A binder for the UPF0235 protein COU98_01365, from candidate phyla bacteria, faced a mixed surface. The site joined the end of a helix to neighboring loops and strands, placing oily side chains beside charged ones and exposed backbone. The chemical problem was to cover that surface without depriving its polar groups of the partners they had in water.

The target sequence was: MRIFVTAKPDAKQEKIERIDENHFIVWVKEPPIKGKANQAIIKALADFFNLPKSAIQIISGFTSKQKTVEIKCFKMENK

The starting binder, a 126-residue nanobody (VHH), was: QVQLVESGGGLVQAGDSLRLSCAASGRTYGLVIVGWFRQALGKEREFVAVIHTLLGSTYYTDSVKGRFTISRDNAKNTVYLQMNSLKPEDTAVYYCARLRTRKNHNYVNPEYYDYWGQGTQVTVSS

Backbone model:
């Protein structure tokens, strides 16, 4: 499943806002340097969707504020 | 900031089907994981089924597998429980609730859920 992310690095607070079903604005405190903002975006999305970070992958827009993110299938298990 | 309201309960005979609805209102974008629980008279609230509303992944208690199906309609902000082949043992008040935050993958423990609805009574006569 794919979603679109508008990234807002160097923010005062971490925040996620859902614009529509598949489009999110993600604020992260980290700068857009050496992949720091991208790693923070992955963590914020994983936390929001109750998924491990390994289920979240940026697939395009690595250096852009406009990103496409793949969310992998996750099997629910009671453990 | 989310309200969940169950509906669709009623009195039916063994073998009948019934569909419960869990309608969400308020700030529903954080409504990621929704579970159904039930409580029979004099018993503790027990887990029935859970769904990940984004991915559609589901998990069921053993006693309802193959008979009950949890589903969602995100456009209506509604989660459904289709209950087929109902048995008198399914008689209970059915509740839906939201799983609190990511840090817990224990889907069956009601202590990890919030925004509980008021419940809908399902009664199955033999």
């Amino acid at each position: 499943m794919r979603i679109f992310v508008t990234a807002k690095p160097d923010a005062k607070q971490e925040k996620i806002e859902r614009i529509d079903e598949n489009h999110f604005i993600v604020w992260v405190k980290e700068p857009p340097i050496k992949g720091k903002a991208n790693q923070a975006i992955i963590k914020a999305l994983a936390d929001f969707f109750n998924l491990p970070k390994s289920a979240i992958q940026i697939i395009s827009g690595f250096t852009s504020k406009q990103k496409t993110v793949e969310i992998k299938c996750f099997k629910m298990e009671n453990k | 900031q989310v309200q969940l309201v169950e509906s669709g309960g009623g009195l039916v005979q063994a073998g009948d089907s019934l569909r419960l609805s869990c309608a969400a209102s308020g700030r529903t974008y954080g409504l990621v994981i929704v579970g159904w629980f039930r409580q029979a008279l004099g018993k503790e609230r027990e887990f029935v089924a859970v769904i990940h509303t984004l991915l559609g992944s589901t998990y069921y208690t053993d006693s309802v597998k193959g008979r009950f199906t949890i589903s969602r309609d995100n456009a209506k902000n509604t989660v459904y429980l289709q209950m087929n082949s109902l048995k008198p043992e399914d008689t209970a008040v059915y509740y839906c609730a939201r799983l609190r935050t990511r840090k817990n993958h224990n889907y069956v423990n009601p202590e990890y859920y919030d925004y509980w609805g008021q419940g809908t009574q399902v009664t199955v006569s033999s």

Residues are numbered sequentially along each chain, without an antibody numbering scheme. The structures were modeled, and every effect on binding is a prediction, not a measurement. Each mutant was made from the best design so far, called the template, and compared with it. All edits were in the binder.

## Mutant 1: S57G/Y59R

S57G/Y59R was flagged for a predicted loss of affinity. In CDR2 of the template, S57 hydrogen-bonded to the backbone of target F74 and packed against target M76, while Y59 rested on target N78. The mutant could not be placed reliably, so its contacts were unknown. Losing the serine hydroxyl or the aromatic ring could each have mattered.

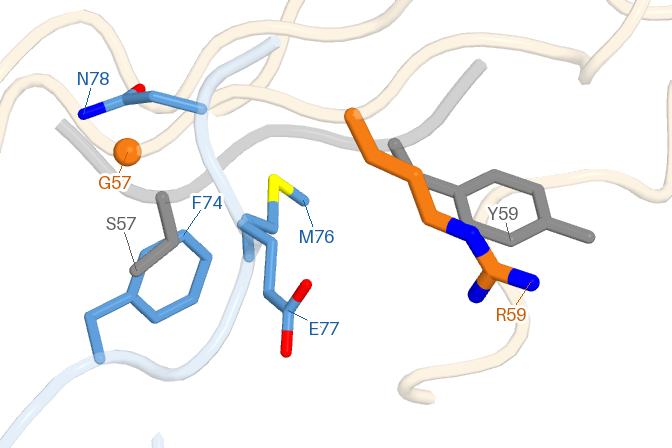
S57G/Y59R is shown near target F74, M76, E77 and N78, with old side chains in gray, new ones in orange and target residues in blue. The close-ups each come from a single predicted structure, whose polar contacts are dashed; the text follows the consensus of the predictions, so the two can differ.

## Mutant 2: N104K

The binder bearing N104K was predicted to engage the target about as tightly as the template did. This CDR3 asparagine only grazed target N50. The longer lysine packed against it, apparently to little benefit, and the edit was not kept.

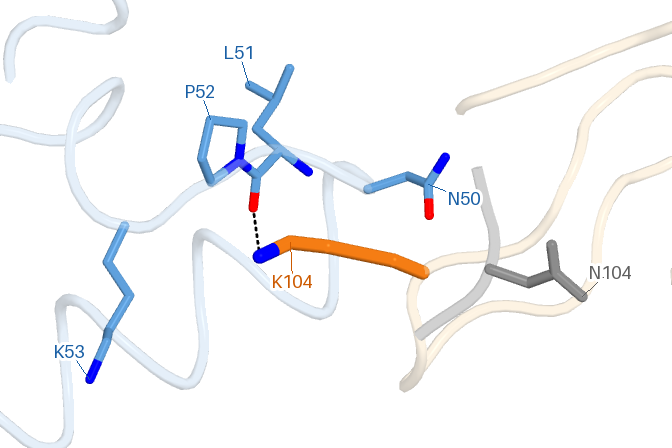
N104K is shown near target N50, L51, P52 and K53, with the old binder laid onto the new pose.

## Mutant 3: L54I/L99T

L54I/L99T was expected to make a far poorer binder than the template. L54 in CDR2 had packed against target M1 and F49, whereas L99 in CDR3 scarcely reached target N50. No dependable pose emerged for the mutant. Isoleucine branches closer to the backbone than leucine and may have fitted the hydrophobic patch badly, but L99T could also have been responsible.

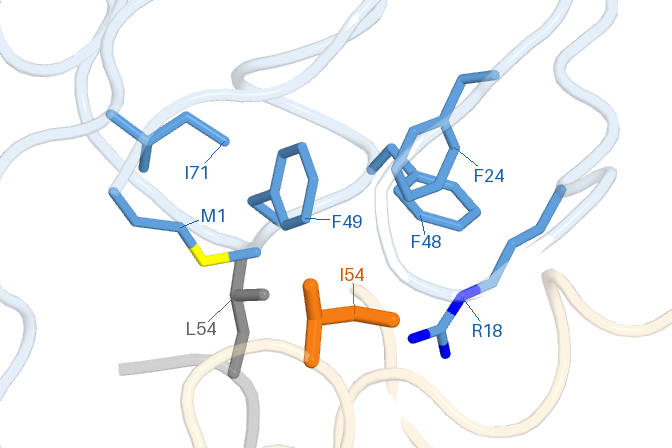
L54I is shown near target M1, F48, F49 and I71.

## Mutant 4: T101Q/R102G

T101Q/R102G was flagged for a computed gain in affinity. In CDR3, T101 had hardly touched target N50, and R102 had packed against target D47. Now Q101 hydrogen-bonded to the backbone of target F48, and the G102 backbone bonded to both the target D47 backbone and target N50. Binder R100 also gained a backbone hydrogen bond to target N50.

The end of a helix often leaves carbonyl groups available. Glutamine's reach and glycine's flexibility plausibly let the loop use them, although their contributions were not separated. This mutant became the template.

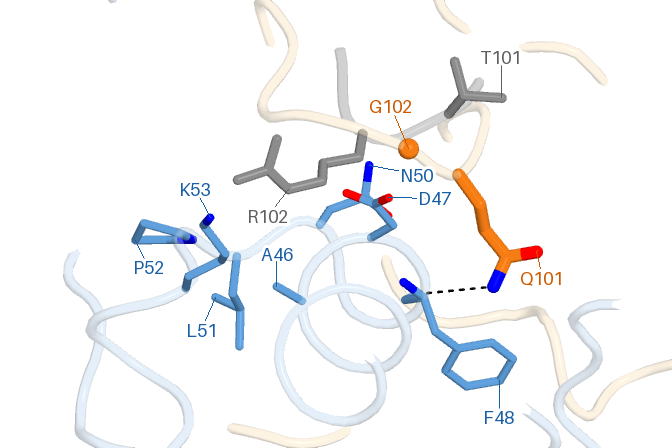
T101Q/R102G is shown near target D47, F48 and N50.

## Mutant 5: L99F/K103I

The binder bearing L99F/K103I was predicted to hold the target more tightly than the template did. F99, like the leucine, only brushed target N50. K103 had made marginal contact with target D47, whereas I103 formed a backbone hydrogen bond to target N50, as binder G102 lost its own. Binder N104 also came to pack on target L51. These changes suggested a resettling of CDR3 that could not be assigned to either edit alone. Both were carried forward.

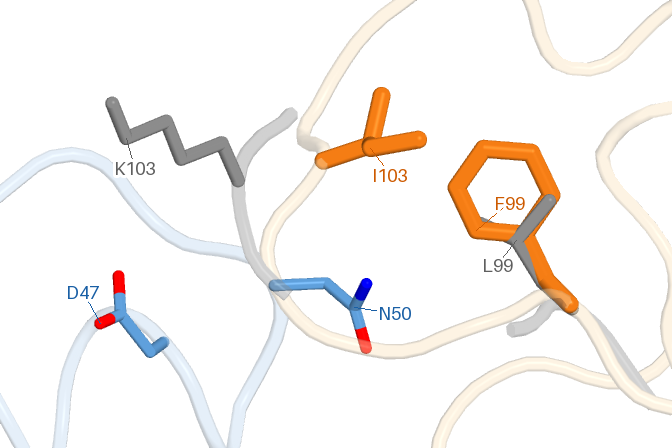
L99F/K103I is shown near target D47 and N50.

## Mutant 6: G102N/N104Y

G102N/N104Y was expected to give a poorer binder than the template. N102 kept the backbone bond to target D47 and added packing there. Y104 retained the asparagine's contacts with target L51 and P52 and also reached target N50 and F74. The added contacts did not explain the decline, and the template was retained.

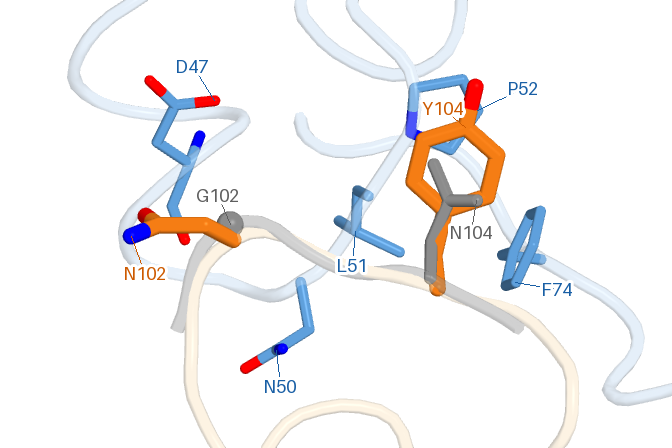
G102N/N104Y is shown near target D47, N50, L51, P52 and F74.

## Mutant 7: G30S

G30S was flagged as roughly neutral for predicted affinity. Glycine and serine at this CDR1 position both lay at the fringe of target F48, so the added hydroxyl seemed to have little to do. The edit was not adopted.

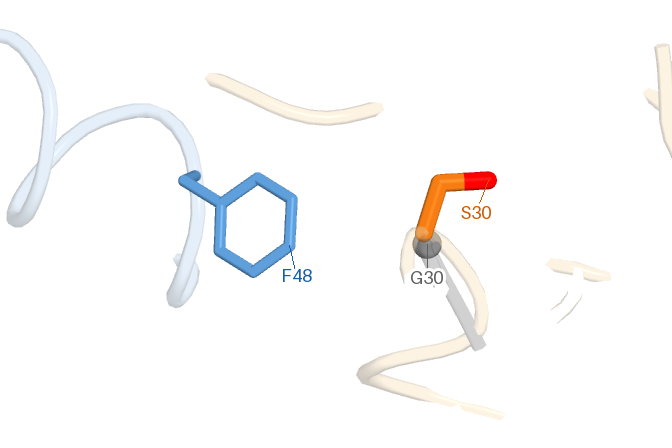
G30S is shown near target F48.

## Mutant 8: L55R

The binder bearing L55R was predicted to engage the target far less tightly than the template did. L55 in CDR2 had packed against target L51 and I71. Arginine left both and lay against target M1, C73 and F74 instead. This single edit suggested that the two aliphatic target residues needed a nonpolar partner, a role poorly suited to a long, charged side chain.

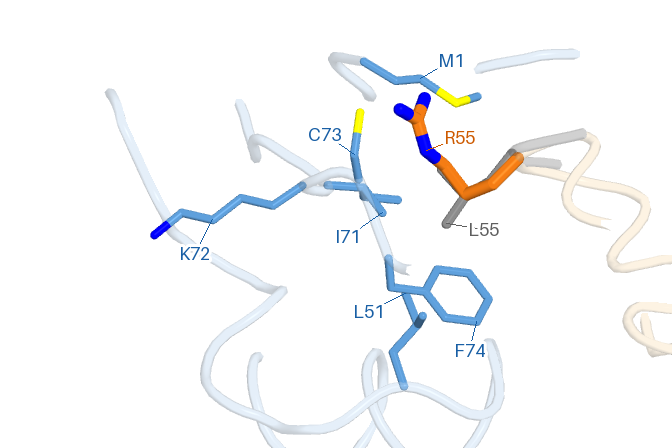
L55R is shown near target M1, L51, I71, C73 and F74.

## Mutant 9: F99N/N106H

F99N/N106H was modeled as a poorer binder than the template. In CDR3, N99 turned a glancing contact with target N50 into a hydrogen bond, while position 106 stayed peripheral, near target N78. Binder H105 gained packing on target F74 and a bond to the target E77 backbone. However, binder Y29 lost target F48 and binder L54 lost target M1. The new contacts may have been too little compensation for that hydrophobic packing.

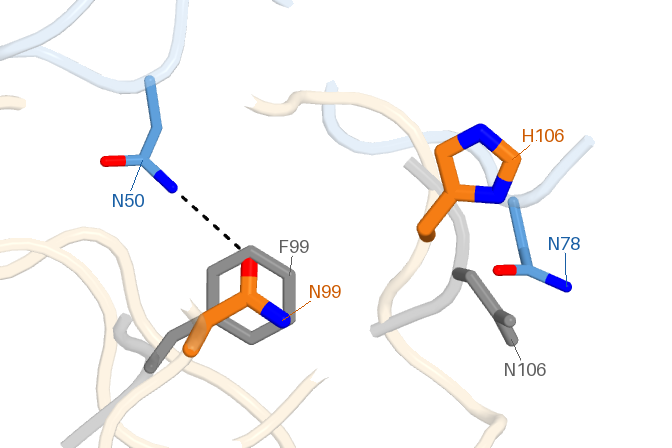
F99N/N106H is shown near target N50 and N78.

## Mutant 10: V50I/Y59Q

V50I/Y59Q was flagged as leaving the computed affinity about the same. In CDR2, I50 packed on target M76 just as valine had. Q59 traded the tyrosine's contacts with target M76 and N78 for one with target E77. Nearby, binder H52 gained contact with target M76 while binder S57 lost it. The exchanges appeared to balance, and the template stood.

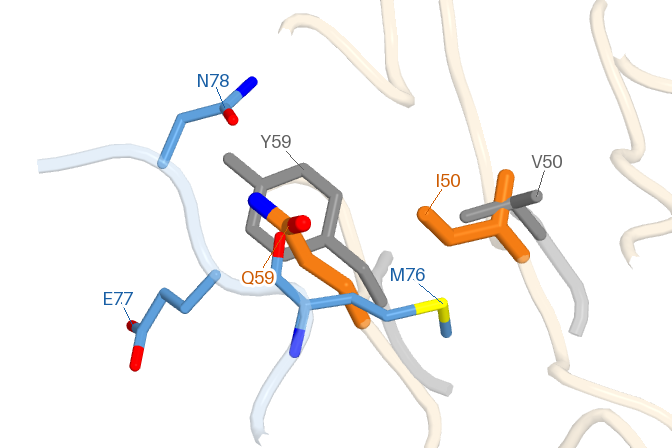
V50I/Y59Q is shown near target M76, E77 and N78.

## Mutant 11: Y29L

The binder bearing Y29L was predicted to bind more tightly than the template did. Both side chains packed from CDR1 against target R18 and F48, so the contact partners alone did not explain the gain. The smaller leucine may have fitted better between the phenyl ring and the arginine's hydrocarbon stem. Y29L joined the template.

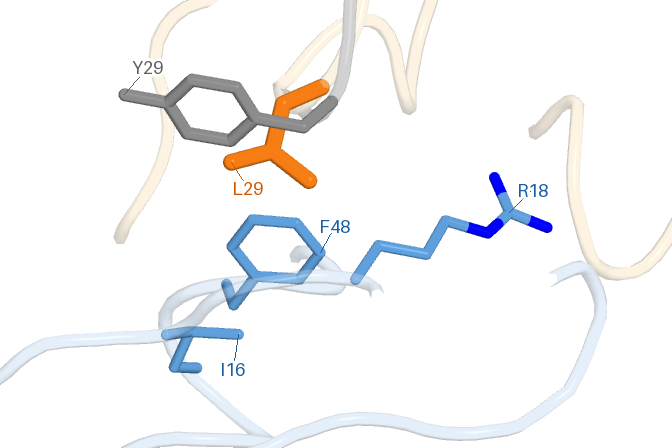
Y29L is shown near target I16, R18 and F48.

## Mutant 12: L29K/I103V

L29K/I103V was expected to produce a poorer binder than the template. V103 preserved the backbone bond to target N50, but K29 lost target F48 and touched only target R18. Giving up hydrophobic packing while placing two positive charges together was a plausible cause, though an effect of I103V could not be excluded.

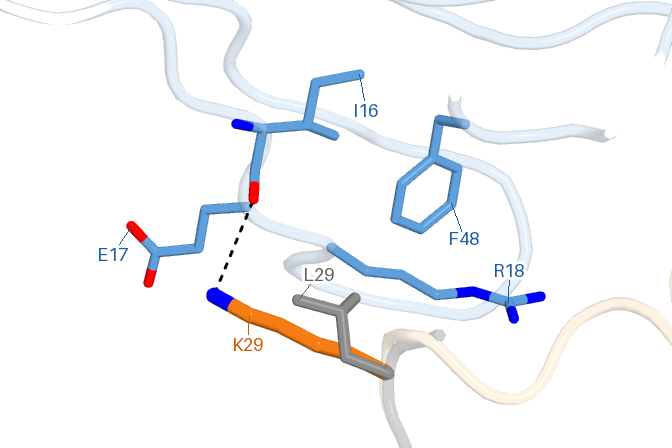
L29K is shown near target I16, E17, R18 and F48.

## Mutant 13: I33V/N104K

I33V/N104K was flagged for a predicted drop in affinity. V33 in CDR1 kept the isoleucine's packing on target N50 and M76. In the current template, N104 hydrogen-bonded to the backbone of target L51 and packed on target L51 and P52. K104 kept that packing, reached target N50 and formed a salt bridge with target D47, but lost the hydrogen bond. This pair alone could not show which edit was costly.

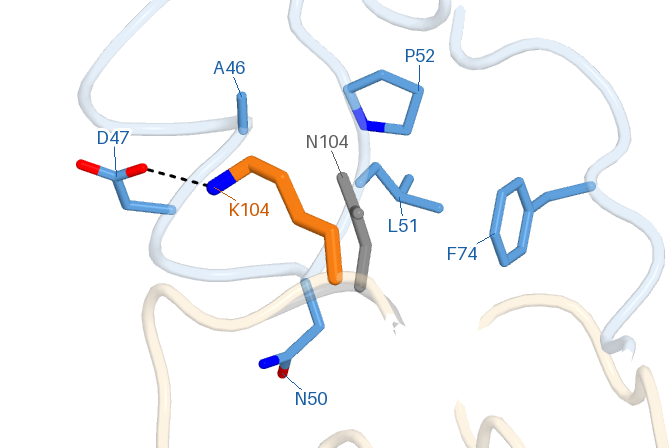
N104K is shown near target D47, N50, L51 and P52.

## Mutant 14: N104K

The binder bearing N104K alone was predicted to engage the target less tightly than the template did. Lysine again exchanged the bond to the target L51 backbone for a salt bridge with target D47, and here it also lost target P52. An exposed salt bridge competes with water and may have been a poor replacement. The same edit had appeared neutral in mutant 2, when the asparagine had almost no contact to lose.

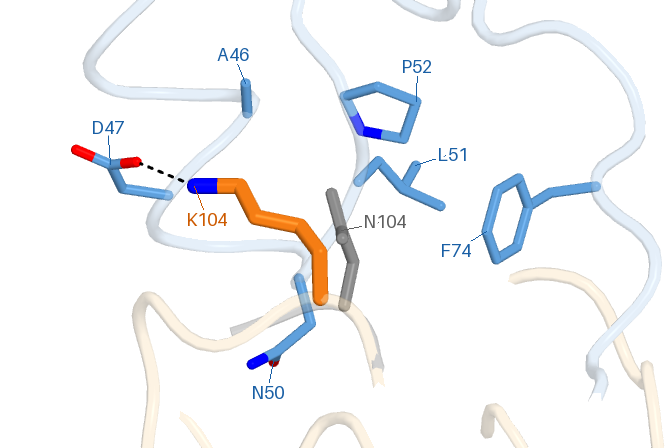
N104K is shown near target A46, D47, N50, L51, P52 and F74.

## Mutant 15: V32A

V32A was modeled as a much poorer binder than the template. V32 in CDR1 had packed on both target F48 and F49, whereas alanine reached only the latter. Binder L29 lost target F48 as well. Removing two methyl groups thus seemed to loosen a whole hydrophobic cluster.

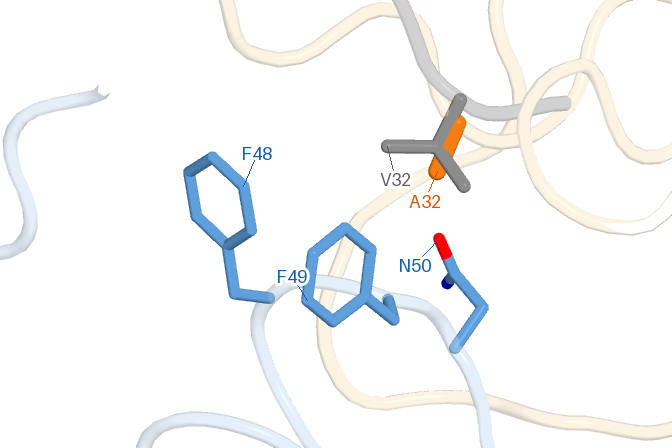
V32A is shown near target F48, F49 and N50.

## Mutant 16: S57A/Q101R

S57A/Q101R was flagged for a predicted reduction in affinity. A57 still packed on target M76 and R101 on target F48, but their predecessors' hydrogen bonds to the backbones of target F74 and F48 were gone. Binder L54 also lost target M1, while binder Y107 gained target F74. Packing apparently did not replace the directional bonds, though the cost of each edit was unresolved.

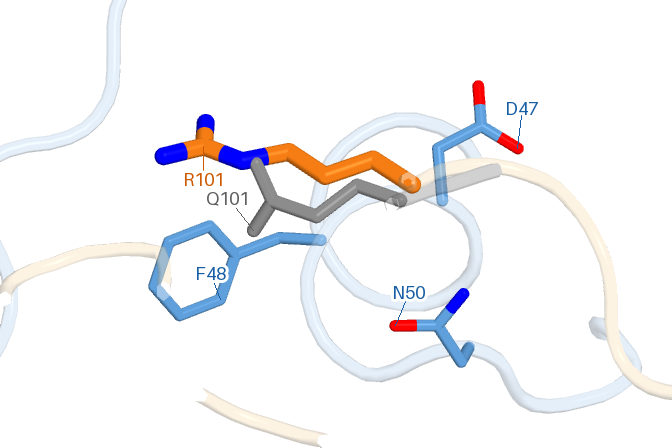
Q101R is shown near target D47, F48 and N50.

## Mutant 17: Q101R/V108N

The binder bearing Q101R/V108N was predicted to hold the target more weakly than the template did. R101 again packed on target F48 without bonding to its backbone. In CDR3, N108 kept the valine's packing on target N78 and added side-chain and backbone hydrogen bonds to it, and binder Y107 bonded there too. The shared decline of both Q101R mutants pointed toward the lost glutamine bond, although that edit was never tested alone.

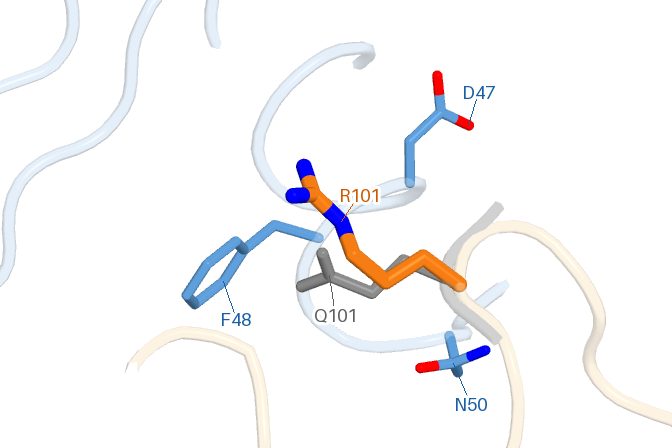
Q101R is shown near target D47, F48 and N50.

## The resulting design

The best design was mutant 11, which carried Y29L/L99F/T101Q/R102G/K103I. It was predicted to bind far better than the starting nanobody, with moderate confidence in the modeled interface.

Its sequence was: QVQLVESGGGLVQAGDSLRLSCAASGRTLGLVIVGWFRQALGKEREFVAVIHTLLGSTYYTDSVKGRFTISRDNAKNTVYLQMNSLKPEDTAVYYCARFRQGINHNYVNPEYYDYWGQGTQVTVSS

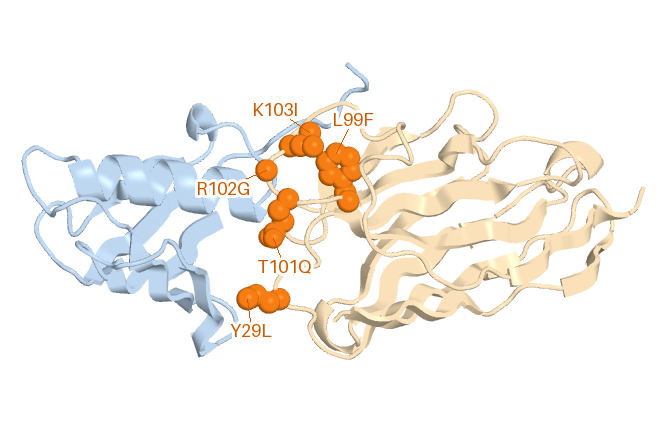
The final complex is shown with the target in pale blue, the binder in pale orange and the side chains that differ from the start as orange spheres.

## What the target favored

The predictions favored nonpolar side chains of the right size over the target's hydrophobic residues. Binder L29 and V32 covered target F48, binder V32 and L54 met target F49, and binder L55 lay on target L51 and I71. Binder I33, V50 and Y107 packed around target M76.

They also favored neutral hydrogen-bonding groups facing the target backbone: binder Q101 to target F48, N104 to target L51, and S57 to target F74, alongside the unedited H52 to target F49. The CDR3 backbone added bonds from G102 to target D47 and from R100 and I103 to target N50. Binder positions 30, 50 and 59 appeared to tolerate some change.

The predictions argued most strongly against arginine at binder position 55, alanine at 32 and the L54I/L99T pair. Mutants with a positive charge at 29 or 101, or at 104 once its hydrogen bond had formed, also fared worse. Extra contacts were generally not favored when they came at the expense of hydrophobic packing or a bond to the target backbone.